The binder, a nanobody, covers a surface of a STAS/SEC14 domain-containing protein from Maricaulis that is formed by the strands near the start of the chain, one face of a helix and the adjoining loops. All structures and binding effects described here are predicted by computation, and none has been measured.

Target sequence: MEGVDMRIHGSVLEIRTEGERTHANGSSAANTFESFLLAMDPPGVLFDIRGAHYVFSDLEWQERARSLARMCQGRLMTVVDREDQSEQTRAVLDIHTERGGRGRAFRSRAKALEWMRDMLAQA

Starting nanobody: DVQLVESGGGLVQAGGSLGLSCAASGTLSMVLRTGWYRQAPGKQREMVATSNVFGKTTYADSAKGRFTISRDNAKNTVYLQMNSLKPEDTAVYYCNYLLRAPGFTRKDYWGQGTQVTVSS

This is the structural model for those sequences.
């Protein structure tokens, strides 16, 4: 999958996206991601979007955020973002939290992983 | 490619125990899920127990409380400990590895099966 990388770190499935992300190339990635989630059933997912540049309308991003939150329902979620991505991050995390999920944003991958480790150990 | 070698099957009296093992060898990519399935004569293959990459286990109702799946990741081996065996457990038992494949795809690998026979 171009511009998408997947790694496992402890109990966390880490998804890193890079490059220009359009609505067209995101649909294929979403189907693939959902398939892996069903097979792996991770207790936590980290999205590192710092390398991504989303070319999405507000409506397209809302649709994507709902899709991501649906796929991660029941899982701990973090987003590692840049400051200029805060609106994108909030869209995803607000939906996730509204559906009873736990999630948080970080500027640092290392701090996100540390927080997730602590949260998953408490559960 | 990947080869699965199953062992531990055999004949046992009702109430007895057996331990199955399945060693995976070859070029293993990321293991997404592994498990044990069984097929009795005239029936469809059914899940017995699975373990995902994060250690979550799932058991068929018929296996709960009697069977235990475990993994040794260093040896790429999955085990099924079967206790309190019943004649209804008689079947060919298959191990399964679900691996990540190129292009974000997945591929199932199956063992050749090992016979478990439980006499009354």
């Amino acid at each position: 999958m171009e511009g998408v990388d997947m790694r496992i770190h402890g109990s966390v499935l880490e998804i890193r996206t890079e490059g220009e992300r359009t609505h067209a190339n995101g649909s294929s990635a979403a189907n693939t991601f959902e398939s892996f989630l069903l097979a792996m059933d991770p207790p936590g997912v980290l999205f590192d979007i710092r390398g991504a540049h989303y070319v999405f309308s507000d409506l397209e991003w809302q649709e994507r955020a709902r899709s991501l939150a649906r796929m991660c329902q029941g899982r701990l979620m973090t987003v590692v973002d840049r400051e200029d991505q805060s609106e994108q991050t909030r869209a995803v995390l607000d939906i996730h939290t509204e559906r009873g999920g736990r999630g948080r944003a970080f500027r640092s991958r290392a701090k996100a992983l540390e927080w997730m480790r602590d949260m998953l150990a408490q559960a | 490619d990947v080869q699965l070698v199953e062992s531990g099957g055999g004949l046992v009296q009702a109430g007895g125990s057996l331990g199955l093992s399945c060693a995976a060898s070859g070029t293993l990519s990321m293991v997404l899920r592994t498990g044990w399935y069984r097929q009795a004569p005239g029936k469809q293959r059914e899940m017995v127990a699975t373990s995902n990459v994060f250690g979550k286990t799932t058991y068929a109702d018929s296996a709960k409380g009697r069977f235990t799946i475990s993994r040794d990741n260093a040896k790429n081996t999955v085990y099924l400990q079967m206790n309190s065996l019943k004649p209804e457990d008689t079947a060919v038992y298959y191990c399964n590895y679900l691996l990540r494949a190129p292009g974000f795809t997945r591929k199932d690998y199956w063992g050749q099966g090992t016979q478990v026979t439980v006499s009354s």

Residues are numbered sequentially along each chain, not by an antibody scheme. Substitutions are always in the binder, and each variant is built on and compared with the incumbent, the best design so far. The first incumbent is the starting nanobody, which has no reliable placement on the target.

## Variant 1

F54Y + F104W adds a hydroxyl to Phe54 in CDR2 and enlarges Phe104 in CDR3, neither of which has assignable contacts. The calculation disfavors the pair. The binder's placement remains uncertain, so the structure offers no explanation.

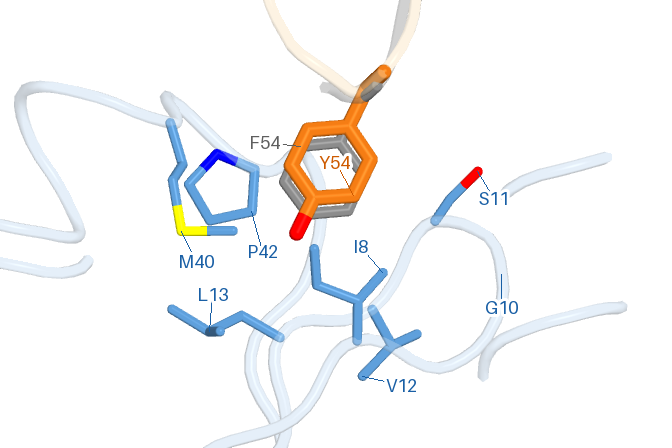
F54Y near target Ile8, Leu13 and Met40, with the old side chain gray, the new one orange and target residues blue. Here and below, any dashes link polar atoms that lie close in one sampled model; a bond that most other predictions lack is treated as absent in the text.

## Variant 2

L32M + F54D puts a flexible methionine in place of Leu32 in CDR1 and a carboxylate in place of the Phe54 ring. This variant is also disfavored. No dependable pose emerges, and the two effects cannot be separated.

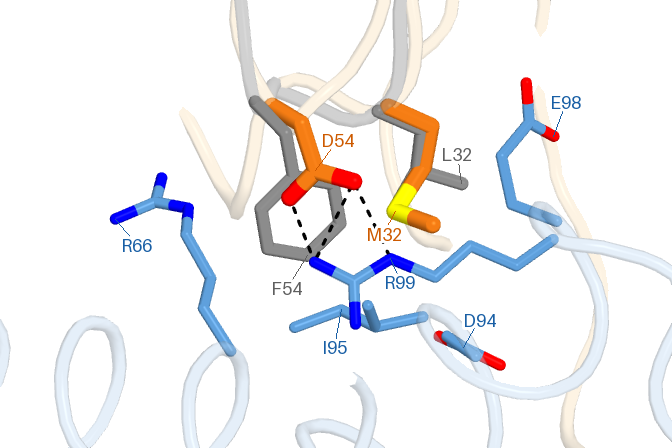
L32M + F54D, with the old binder laid onto the new pose, near target Arg66, Asp94, Ile95, Glu98 and Arg99.

## Variant 3

F54Y now appears alone. The calculation again prefers the incumbent. The added hydroxyl is thus enough to set the design back, although the unresolved pose does not show why.

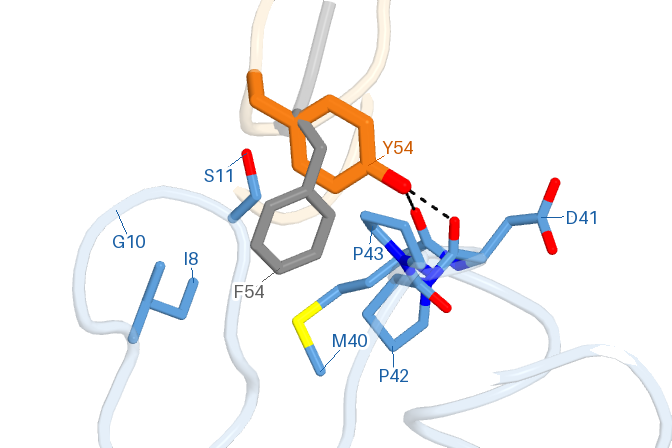
F54Y near target Ile8, Ser11, Met40 and Pro42.

## Variant 4

L32Y exchanges the aliphatic Leu32, whose partners are undefined, for a bulkier aromatic residue. The substitution is disfavored. Tyr32 has no trustworthy contacts from which to draw a reason.

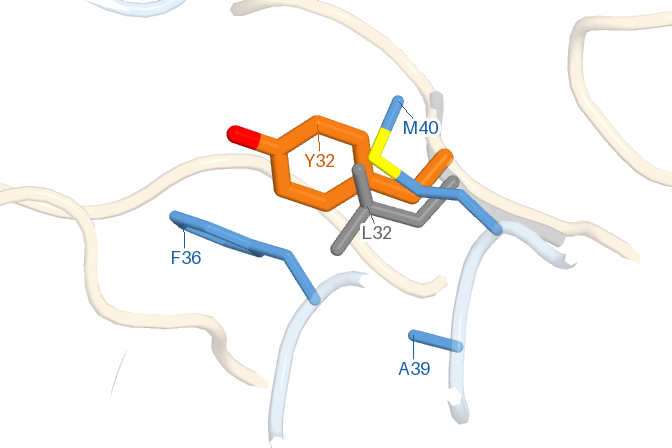
L32Y near target Phe36, Ala39 and Met40.

## Variant 5

F54G + R106A removes the Phe54 side chain and trims Arg106 in CDR3 to a methyl group. The calculation goes against the pair. The binder still fails to settle, and either substitution could be responsible.

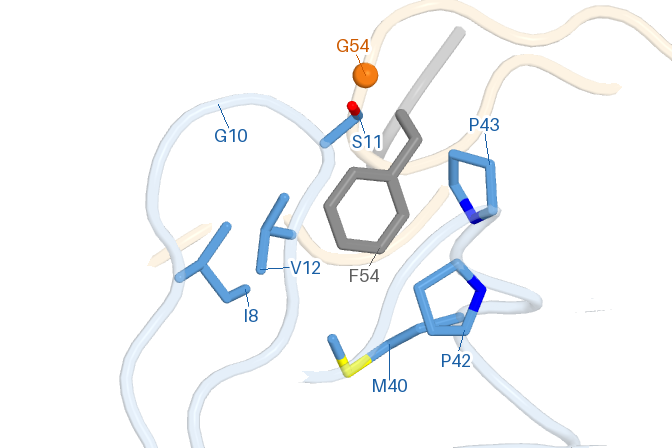
F54G near target Ile8, Val12, Met40 and Pro43.

## Variant 6

R100F replaces the charged Arg100 of CDR3, as yet without defined partners, with a hydrophobic ring. The calculation is essentially indifferent, and the incumbent stays. Phe100 does lie against target Met6 and Phe36, but these nonpolar contacts bring no clear advantage.

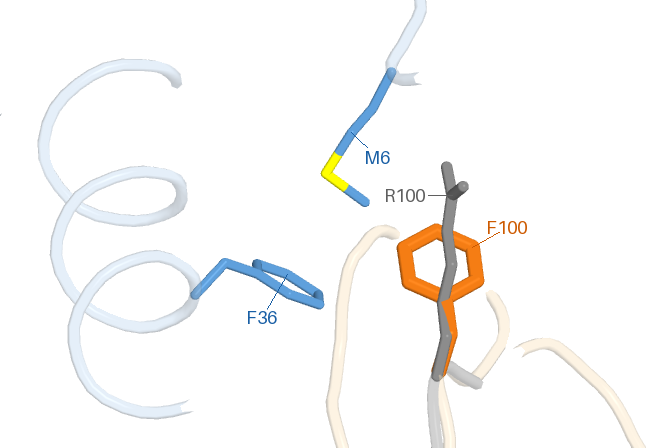
R100F beside target Met6 and Phe36.

## Variant 7

R106Q swaps Arg106, also without defined partners, for a shorter, neutral amide. It is strongly favored by the calculation and becomes the incumbent.

The binder now has a credible pose. Gln106 hydrogen-bonds to both the backbone and the side chain of target Ser35 and rests against Phe36. Glutamine can donate and accept hydrogen bonds, and it probably fits this part of the helix better than a long cation does. As the only substitution, it earns the credit.

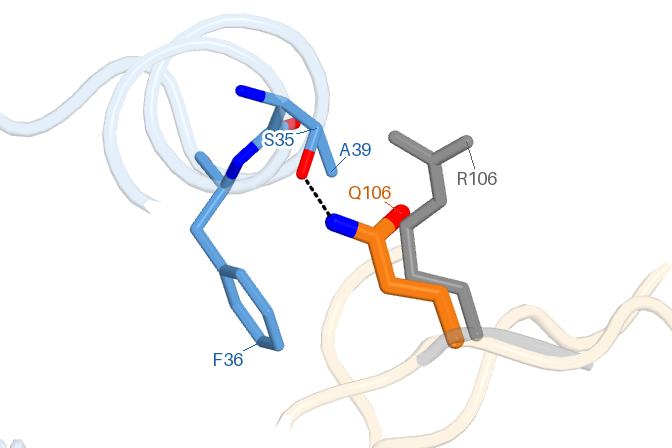
R106Q beside target Ser35, Phe36 and Ala39.

## Variant 8

R100S + F104L shrinks two CDR3 residues. Arg100 hydrogen-bonds to the backbone of target Met6 and touches Phe36, while Phe104 lies against target Met1, Val4, Asp5, Met6 and Thr32. The calculation favors the pair, which is carried forward.

Ser100 keeps only the Phe36 contact, and Leu104 keeps Met1, Val4 and Thr32. Binder Leu98 also loses touch with target Ala39. The shrinking contacts do not explain the gain, though smaller residues may let the loop seat with less strain.

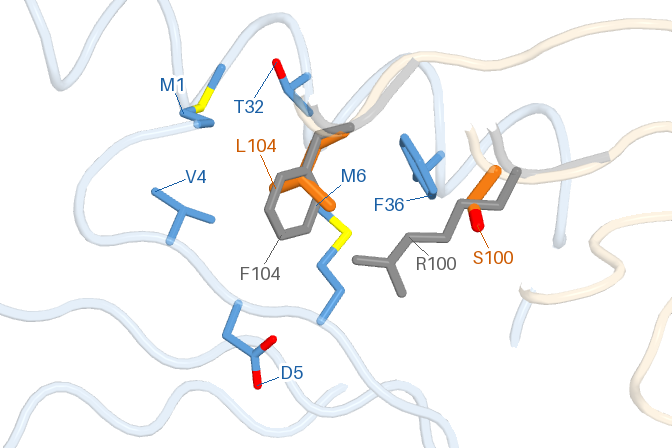
R100S + F104L among target Met1, Val4, Met6, Thr32 and Phe36.

## Variant 9

R33K + N52T makes conservative changes in CDR1 and CDR2. Arg33 grazes target Leu38 and Ala39, and Asn52 contacts target Met40 and hydrogen-bonds to its backbone. Favored by a wide margin, this variant takes over as the incumbent.

Locally little changes: Lys33 brushes Ala39, and Thr52 preserves both interactions with Met40. Nearby, however, binder Met30 reaches target Met40, Phe54 reaches Leu13, and Lys56 reaches Asp41. The pair plausibly helps by positioning its neighbors, but the share of each substitution is unknown.

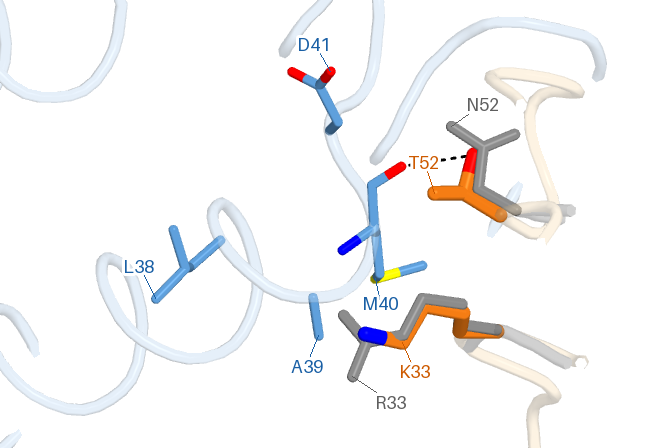
R33K + N52T beside target Leu38, Ala39, Met40 and Asp41.

## Variant 10

V31P + L32K alters adjacent CDR1 residues. Val31 makes only glancing contact with target Ile8 and Met40, whereas Leu32 nestles against Phe36, Ala39 and Met40. The calculation strongly disfavors the combination.

The reliable pose is lost. Lysine would bring a charge to a hydrophobic patch, and proline could distort the loop, so either may be at fault. The earlier results with methionine and tyrosine hint that leucine's shape matters as well.

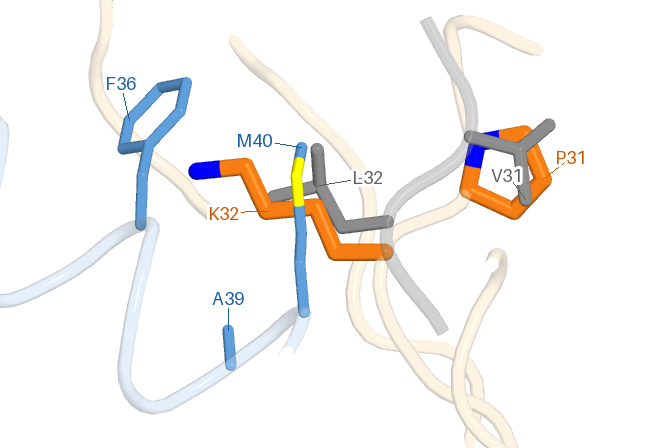
V31P + L32K near target Phe36, Ala39 and Met40.

## Variant 11

V53I + L104Q lengthens Val53 in CDR2, which touches target Ile8, and puts a polar residue in place of Leu104, which in the incumbent contacts target Met1, Val4, Met6, Thr32 and Phe36. The variant is disfavored.

Ile53 adds a contact with Met40, but binder Met30 loses both Met40 and Phe36. Gln104 hydrogen-bonds to the backbone of Met1 and Val4 and packs only against Met1 and Met6. The new polar bonds apparently do not repay the lost hydrophobic packing, though neither substitution is isolated.

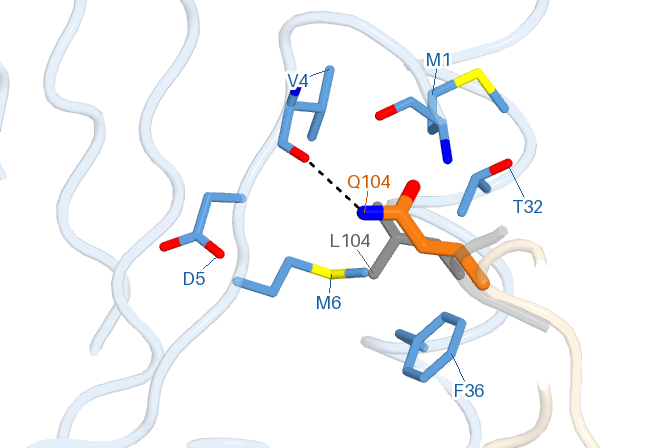
L104Q among target Met1, Val4, Met6, Thr32 and Phe36.

## Variant 12

S100R restores arginine where Ser100 touches target Phe36. The calculation neither favors nor disfavors it, so serine stays.

Arg100 keeps that contact and recovers its hydrogen bond to the Met6 backbone, but binder Met30 loses Phe36 and Met40, and Leu104 loses Phe36. These effects may cancel. The result suggests that F104L contributed more than R100S to their joint gain, although the background has since changed.

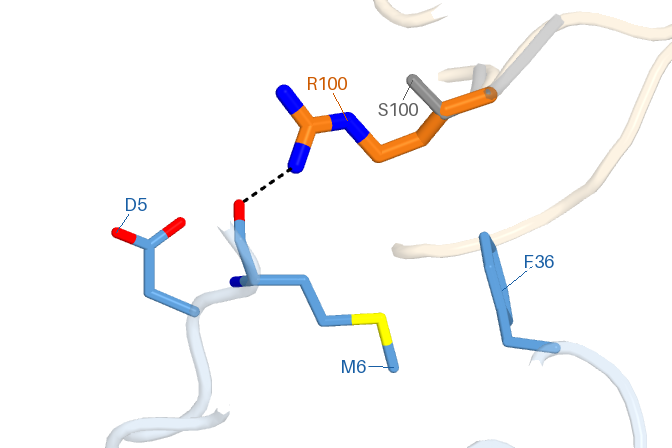
S100R beside target Asp5, Met6 and Phe36.

## Variant 13

V53F places a large ring where Val53 meets target Ile8. The calculation disfavors this single substitution.

Phe53 touches both Ile8 and Met40, yet binder Met30 and Leu104 each lose Phe36. As with isoleucine, extra bulk here seems to gain a local contact by disturbing packing elsewhere.

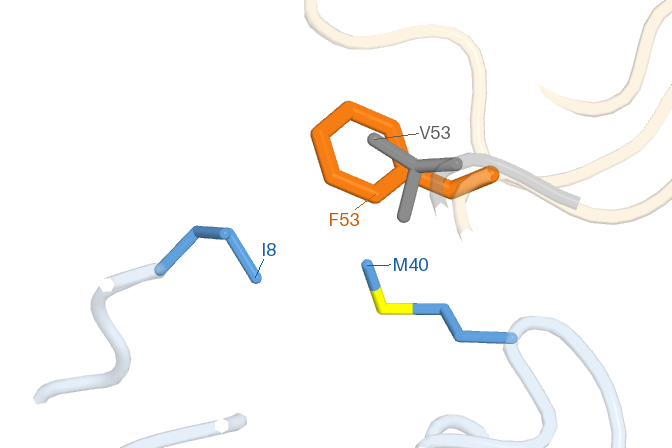
V53F beside target Ile8 and Met40.

## Variant 14

V53G + G103K removes the side chain that contacts target Ile8 and adds a lysine at Gly103, a CDR3 residue that just skims target Met1. The incumbent is favored over this variant.

Gly53 makes no persistent contact, and Lys103 forms a main-chain hydrogen bond with the Met1 backbone. Losing the Ile8 contact is a plausible cost, but so is giving up glycine's flexibility in CDR3.

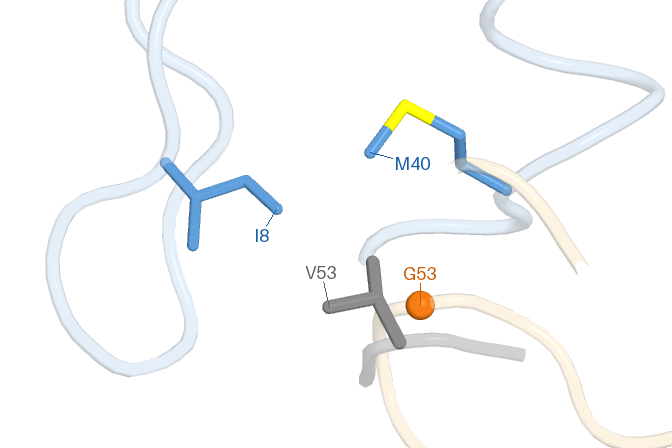
V53G beside target Ile8 and Met40.

## Variant 15

M30F + F54V enlarges one hydrophobic residue and shrinks another. Met30 in CDR1 contacts target Ile8, Phe36 and Met40, and Phe54 spreads across target Ile8, Ser11, Val12, Leu13, Met40, Pro42 and Pro43. The pair is heavily disfavored by the calculation.

Phe30 retains only Ile8, and Val54 only Ser11 and Met40. Binder Val53 also loses Ile8, Ser100 loses Phe36, and Leu104 loses Met1. Valine is probably too small for its site, and a rigid ring may fit less well than methionine, with either change loosening the wider interface.

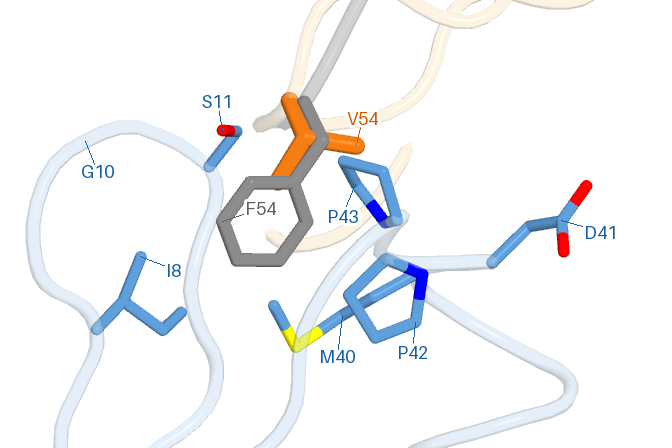
F54V among target Ile8, Ser11, Met40, Pro42 and Pro43.

## The resulting design

The best design overall is variant 9, which carries R33K + N52T + R100S + F104L + R106Q. The calculation favors it greatly over the start and models its interface with confidence.

Final nanobody: DVQLVESGGGLVQAGGSLGLSCAASGTLSMVLKTGWYRQAPGKQREMVATSTVFGKTTYADSAKGRFTISRDNAKNTVYLQMNSLKPEDTAVYYCNYLLSAPGLTQKDYWGQGTQVTVSS

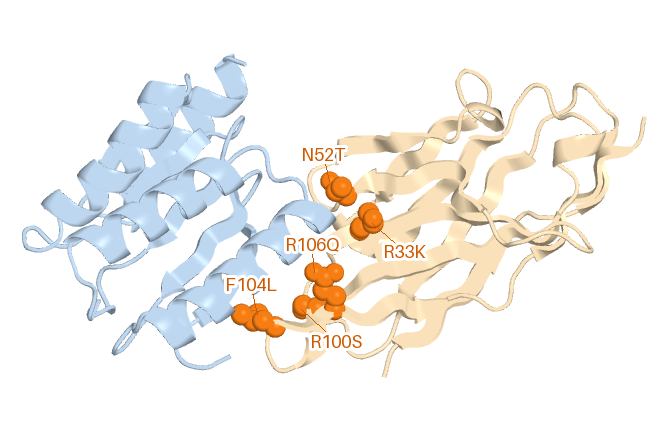
The final complex, with the target pale blue, the binder pale orange and the side chains that differ from the start as orange spheres.

The predictions favor hydrophobic side chains of well-matched size around target Ile8, Phe36 and Met40. In the binder, these are a flexible Met30, an aliphatic Leu32, a compact Val53 and an aromatic Phe54 between the strands and the loop after the helix. Leu104 extends this coverage toward the target's N-terminus.

Polar residues complete the modelled interface. Gln106, the clearest single gain, hydrogen-bonds to target Ser35, Thr52 to the Met40 backbone, and Lys56 forms a salt bridge with Asp41. Position 100 appears tolerant, and Lys33 is supported only together with Thr52.

The predictions argue against arginine at 106, tyrosine at 32 or 54, and a ring at 53. On the weaker evidence of paired substitutions, they also discourage proline at 31, charge at 32, a ring at 30, glycine at 53, a small or charged residue at 54 and a polar one at 104.